# A minibinder against a Bacteroidota lumazine-binding protein

The starting design was a 69-residue minibinder that laid two helices and an N-terminal loop against a lumazine-binding protein from Bacteroidota.

Target: MRKHLIILILLLTFNNLSAQTDEQIVNKILFNLFSFQQDTILIKNLKTKTYFEYDSVSFENMTGLTVSSQIISEWNKNEENEDFSAVWDELSLNKIDTLFLENDTVISKKPIFKCLSKVEIDELFEQTKKRQKIYSISKILFDDSRENAIFHFTIIPWPGDFYSETILIKKVFGKWKIIERFDILI

Starting binder: DPRDDYSDENFEEEIDDLKFRLARAQQDLADSTNEFKKARLAKLEKKIKKKLAEVQKSYAKSKARKAAQ

This is the structural model for those sequences.
């Protein structure tokens, strides 16, 4: 095993030593999730419920992916145990993740997250009379290994049209990647 | 019309977002080798194109009303 491969393995192991928060994961996929042209991203502070009502066959029909029956079973189990009261932590969302410094241009252009309650969203419209693009991100639903996860990414109708997608992410070589977007509503 | 209270900026932001999503759907369709996924992506592309045309039509209508005032 060469020194470069040993260093890579240690970096992957380091990433697996503690459970990452939802905020840390969003930070790692930020440039895949949002446009770099955005200066500020408004997020509904409530982590909405992540729904998962698939078996292996229906999941493959929806996504074109074959995922182990164990992962499917674990997502269904963990969906039933979901905490519905969680909120996005604005300070954690705005942290810079030092493990991805190799993308300095992307990191230096990271948008500012602003987490708003429903009341604050309603008041923002009443004060400005301008629609604002408001995102809602559901609580990340993990399998037991915490290497495979799904969540919902939604544009709230304010007032206006709804958009939603379900996103599959996977930890690949210590980095979270978007693997599939499915169940898209427009 | 659900866009009756849209400013010009609201229209432009929604159009830009729909164009971004259209481009992503078209790229995903070009990259996909799974026939079921390709069928879903083709349907998605069609829906996005339809929505984009609807919003662009609403924007043209809004501009015409403002010019007549």

The loop and early first helix met the target's R131 and D161, and the middle of that helix lay on Y163 and R181. The second helix ran past target N61–T63 and E180 to I184 and I186. All structures and changes in binding came from computation, not measurement. Each mutant was made from the incumbent, the best design so far, and compared with it.

## The N-terminal loop and the start of the second helix

D5E/Y6H altered a salt bridge and a packing contact, both with target R131. The pair was annotated as reducing predicted affinity. No reliable pose emerged, so the cause remained unclear.

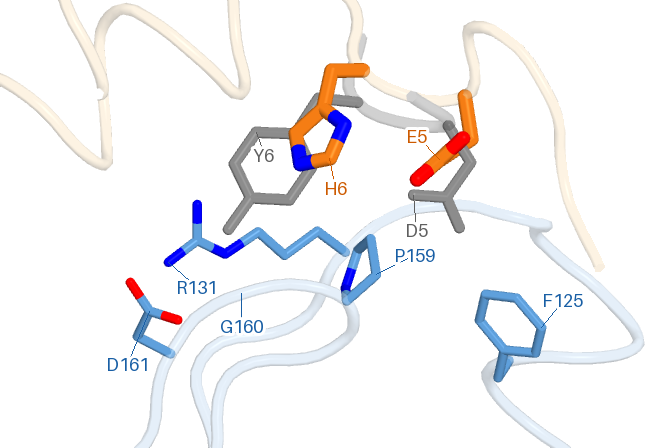
D5E/Y6H near target R131, P159 and D161, with old side chains gray, new ones orange and target residues blue. Here and below, any dashes link polar atoms that lie close in one sampled model; only those that persist from model to model count as bonds in the text.

In F36P/K37R, the phenylalanine had grazed target N61, and the lysine had packed and formed a salt bridge with E180. Here, predicted binding got better, and both mutations were carried forward. R37 kept the E180 contacts, P36 had no steady partner, and binder F20 gained target N32. Proline often suits a helix's first turn, and arginine offers more hydrogen bond donors, so either might have helped.

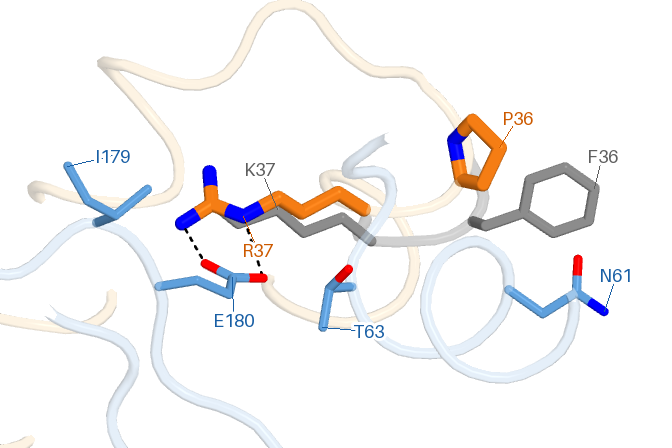
F36P/K37R near target N61, T63 and E180.

Y6F/E14K changed the ring on target R131 and reversed a negative charge close to D161. With these mutations, predicted binding went down. The lysine might have relieved repulsion, but no dependable pose supported that idea.

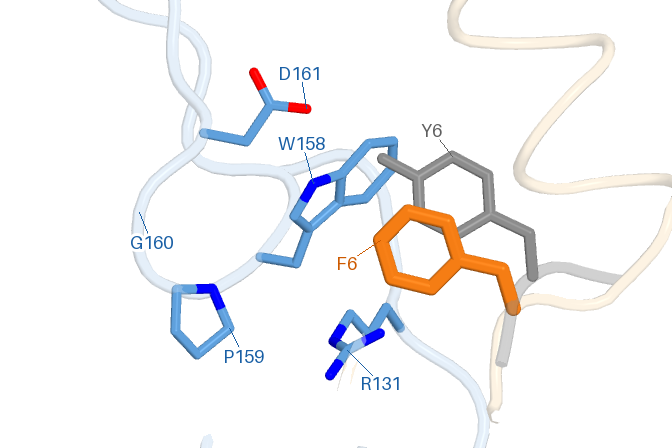
Y6F near target R131, W158 and P159.

N10Y/D16H replaced an asparagine hydrogen-bonded to the backbone of target R131 and an aspartate resting on target Q37. The computed verdict was affinity-reducing. Y10 packed on R131 and P157 without that bond, H16 stayed on Q37, and binder F20 lost target N32, L33 and F34. The added packing apparently did not repay these losses.

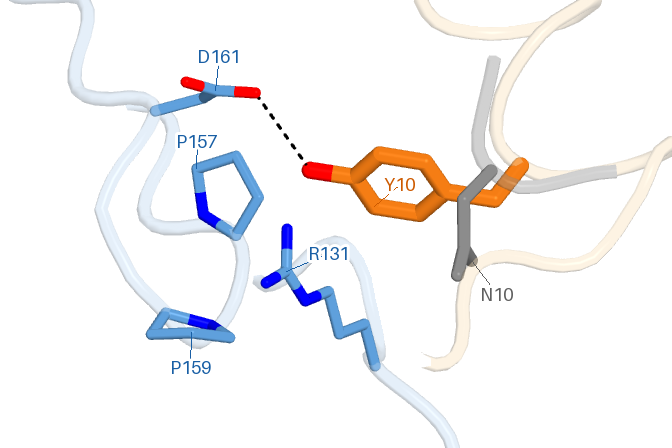
N10Y near target R131, P157 and P159.

## Charged contacts along the helices

R3Q/R37P removed salt bridges to target D161 and E180. For this pair, predicted binding got far worse. The pose was uncertain, but lost charge pairing and a second consecutive proline were both plausible costs.

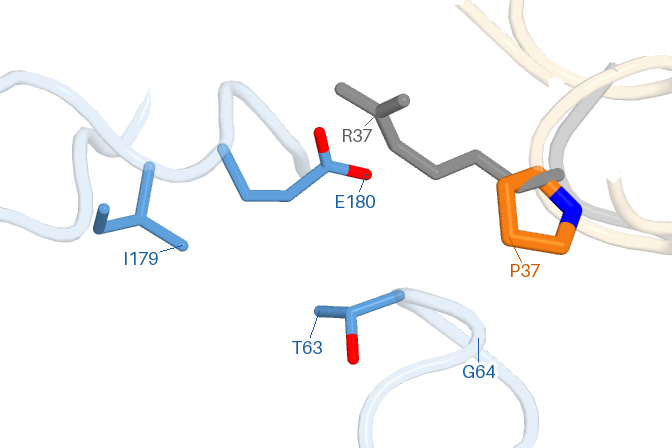
R37P, laid onto the earlier pose, near target T63, G64 and E180.

R40Y/L44I/K51T altered hydrogen bonds to the backbone of target N61 and M62, packing on T63 and I184, and a salt bridge to D161. Modelled binding went down sharply. No convincing pose remained, though two new β-branched residues may have weakened the helix.

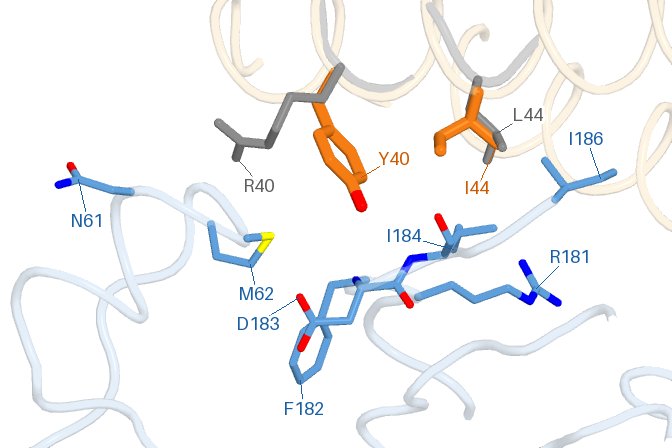
R40Y/L44I, laid onto the earlier pose, near target N61, M62 and I184.

In D5F/N10E/K47T, D5 had only brushed target R131, N10 had bonded to its backbone, and K47 had lain against I186. The set was predicted to be affinity-reducing. Without a trustworthy pose, the three effects could not be separated.

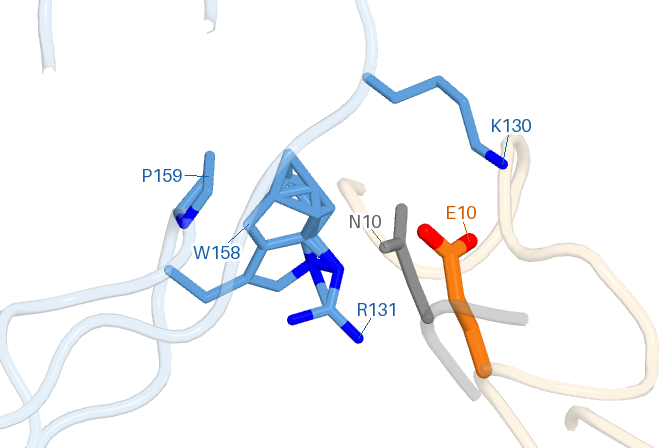
N10E near target K130, R131 and W158.

R21Y/R24Y/K51Y replaced three basic residues. R21 had packed on target F153 and Y163 and paired with E165, R24 had lain against the like-charged R181, and K51 had paired with D161. Here, expected binding got much worse. No pose was secure, and giving up two salt bridges at once may have been costly.

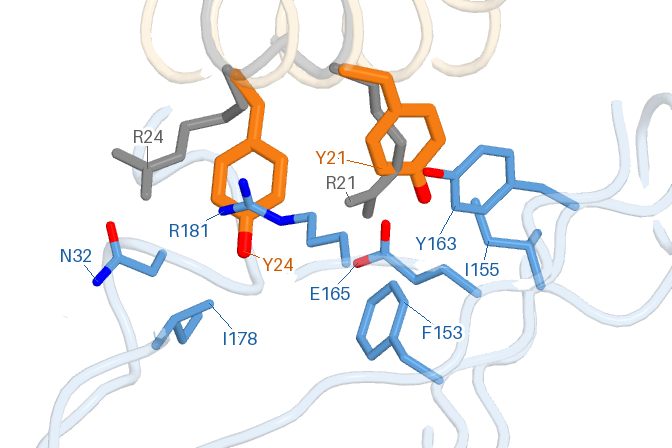
R21Y/R24Y, laid onto the earlier pose, near target Y163, E165 and R181.

E14S/L44F removed the acid near target D161 and enlarged the residue on I184. Predicted binding fell, and the placement was too doubtful to explain why. As with E14K, removing an apparent repulsion brought no gain in the combination tried.

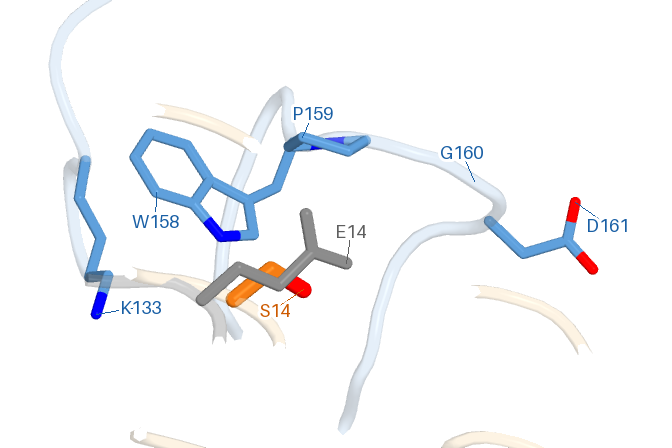
E14S near target K133, P159 and D161.

## The central face and its flanks

R21Y/N34Y/R40N changed the arginine on target F153, Y163 and E165, an asparagine bonded to the G64 backbone, and the arginine at N61–T63. The trio was annotated as enhancing predicted affinity and became the incumbent. The pose shifted: Y21 packed on target I155, Y163 and I186, Y34 on E60 and G64, and N40 on M62. Binder E14 and D17 also reached target R131, although Y6 left it and F20 left target N32. An aromatic ring plausibly suited the hydrophobic patch, but R21Y had also appeared in a much poorer mutant, so its value may have depended on its companions.

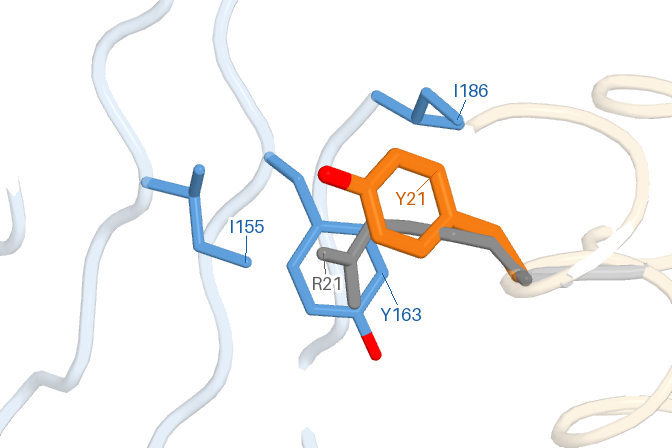
R21Y near target I155, Y163 and I186, with the old binder laid onto the new pose.

In R24M/K47A, the arginine now formed a salt bridge with target E165, while the lysine packed on I186 and bonded to its backbone. For this mutant, predicted binding got worse. M24 merely skimmed Y163, and A47 hardly reached I186. The loss of both polar contacts probably outweighed any relief from repulsion between R24 and target R181.

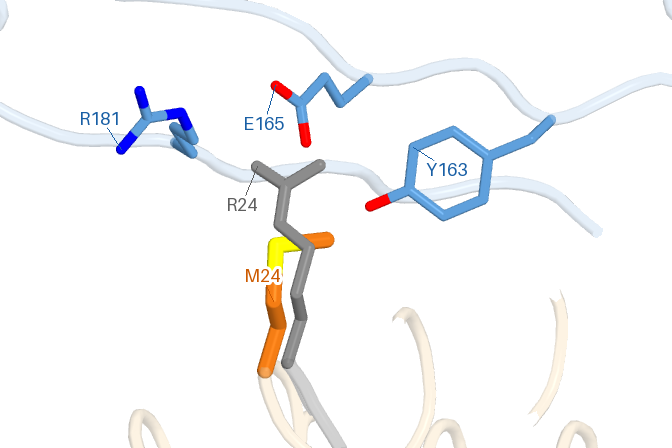
R24M near target Y163, E165 and R181.

Y6F/R24Q/K51A changed a tyrosine that packed on target P159 and bonded to the G160 backbone, along with the partners of E165 and D161. Computed binding went down steeply, leaving no credible pose. Every mutant lacking K51 had fared this badly, suggesting that its salt bridge mattered, though it was never changed alone.

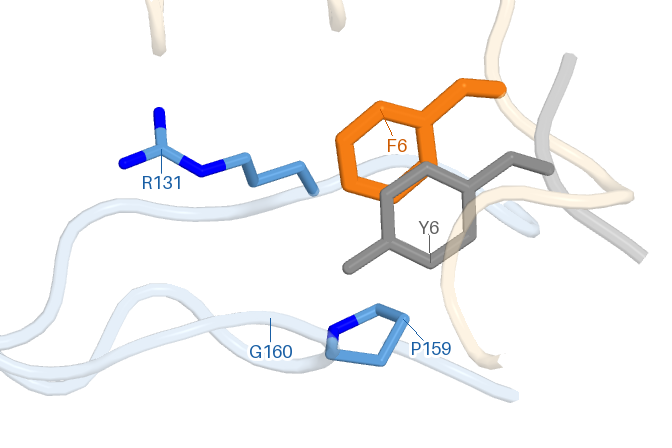
Y6F near target R131, P159 and G160.

## Around target R131 and the binder's periphery

E13D/S32A shortened an acid packed on target R131 and changed a loop serine with no steady contact. The prediction was affinity-enhancing, and both were kept. D13 formed salt bridges with R131 and K133, while A32 stayed free. Binder N10 gained a bond to the target's K129 backbone, though Y6 lost its bond to G160. The shorter acid probably fitted this basic patch better, although S32A may have contributed.

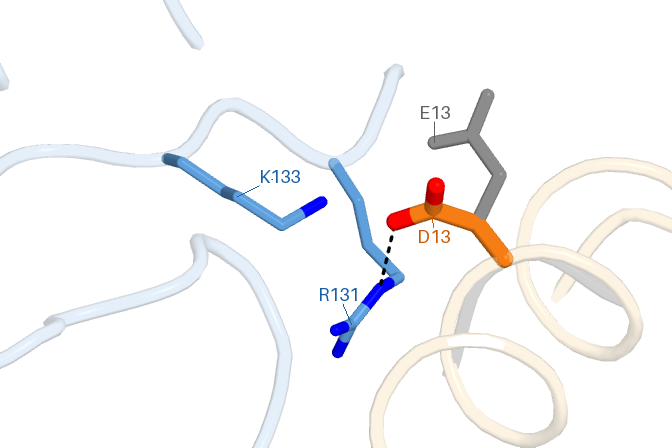
E13D near target R131 and K133.

Y6W/N10D/L44I altered packing on target P159, hydrogen bonds to the K129 and R131 backbones, and packing on I184. Here, predicted binding got far worse. W6 packed on R131, D10 formed a salt bridge with it, and I44 stayed on I184. However, the backbone bonds vanished, and binder D13 and E14 lost R131. Aspartate lacks asparagine's donor group and may have competed with neighbouring acids.

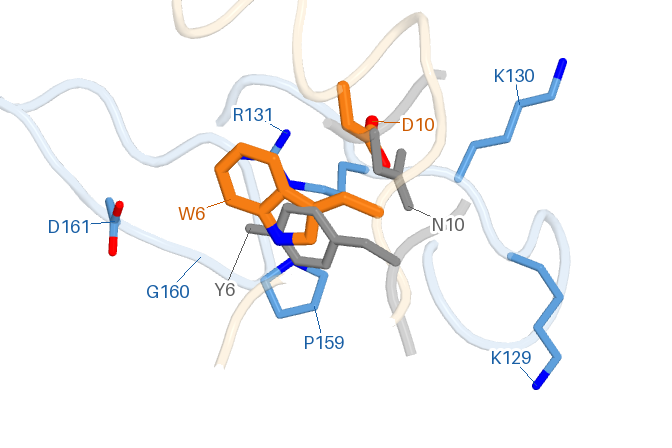
Y6W/N10D near target K129, R131 and P159.

N10E/D17S replaced the same asparagine and an aspartate paired with target R131 and K133. Expected binding dropped sharply. E10 kept a bond to the R131 backbone and added a salt bridge, as did binder D5, while S17 hydrogen-bonded to K133. D13 again lost R131, and Y6 left P159. Acid placement seemed to matter more than simply reaching the arginine.

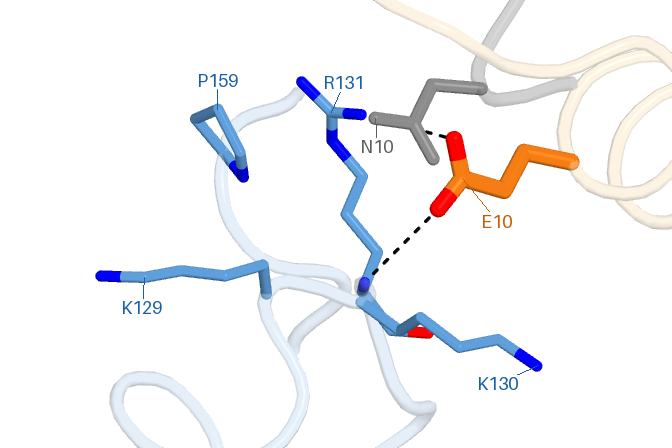
N10E near target K129, K130 and R131.

Y6E/L44F changed the residues resting on target P159 and I184. The pair was annotated as lowering predicted affinity. E6 found no steady partner and F44 remained on I184, while binder D13 lost R131 and Y21 lost I186. Losing one ring or adding the other may have unsettled the fit.

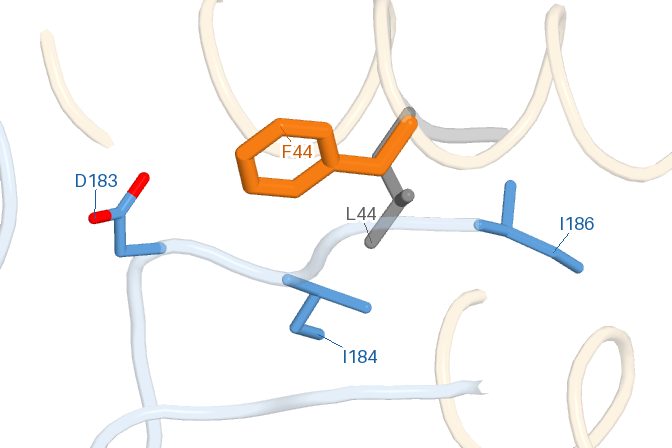
L44F near target D183, I184 and I186.

D1S/E54K replaced two acids with no steady target contact. For these mutations, predicted binding got better, and both were retained. Neither new residue engaged the target steadily, though binder L18 gained packing on I186. The contacts did not explain how these changes helped.

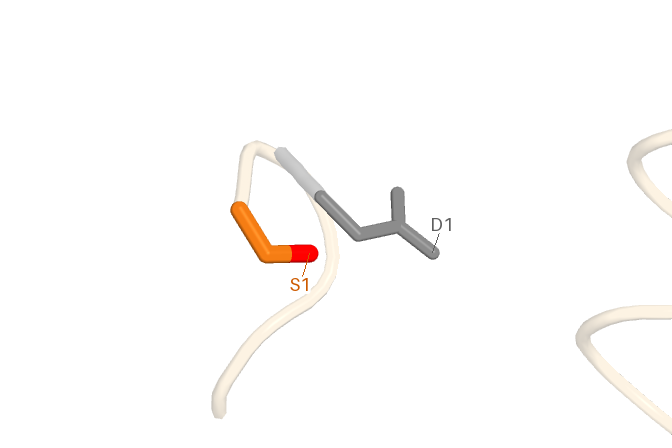
D1S, with no target residue close enough to be drawn.

## What the target favored

The best design carried D1S/E13D/R21Y/S32A/N34Y/F36P/K37R/R40N/E54K. It ranked far above the start in predicted binding, with a confidently modelled interface.

Final binder: SPRDDYSDENFEDEIDDLKFYLARAQQDLADATYEPRKANLAKLEKKIKKKLAKVQKSYAKSKARKAAQ

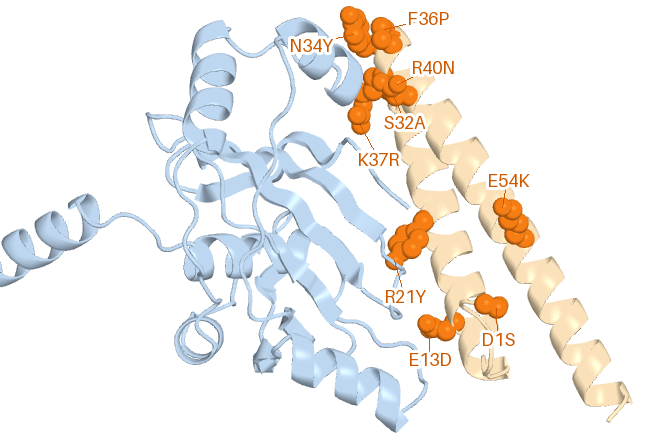
The final complex, with the target pale blue, the binder pale orange and side chains differing from the start as orange spheres.

Because mutations always came in groups, preferences at single positions remained inferences. The predictions favored acids at binder positions 13, 14 and 17 facing target R131 and K133, with N10 bonding to the nearby backbone and Y6 packing alongside. The target's hydrophobic I155, Y163, I184 and I186 suited a surface built from Y21, L18, L44 and I48.

Around that surface, the models favored binder R24 against target E165, D28 against R181, R37 against E180, K47 along I186 and K51 against D161. Binder Y34, P36 and N40 covered the target's E60–G64 stretch.

The predictions argued against stripping those basic side chains, placing an acid or tyrosine at position 10, replacing Y6 or E14, or exchanging L44 for a β-branched or aromatic residue.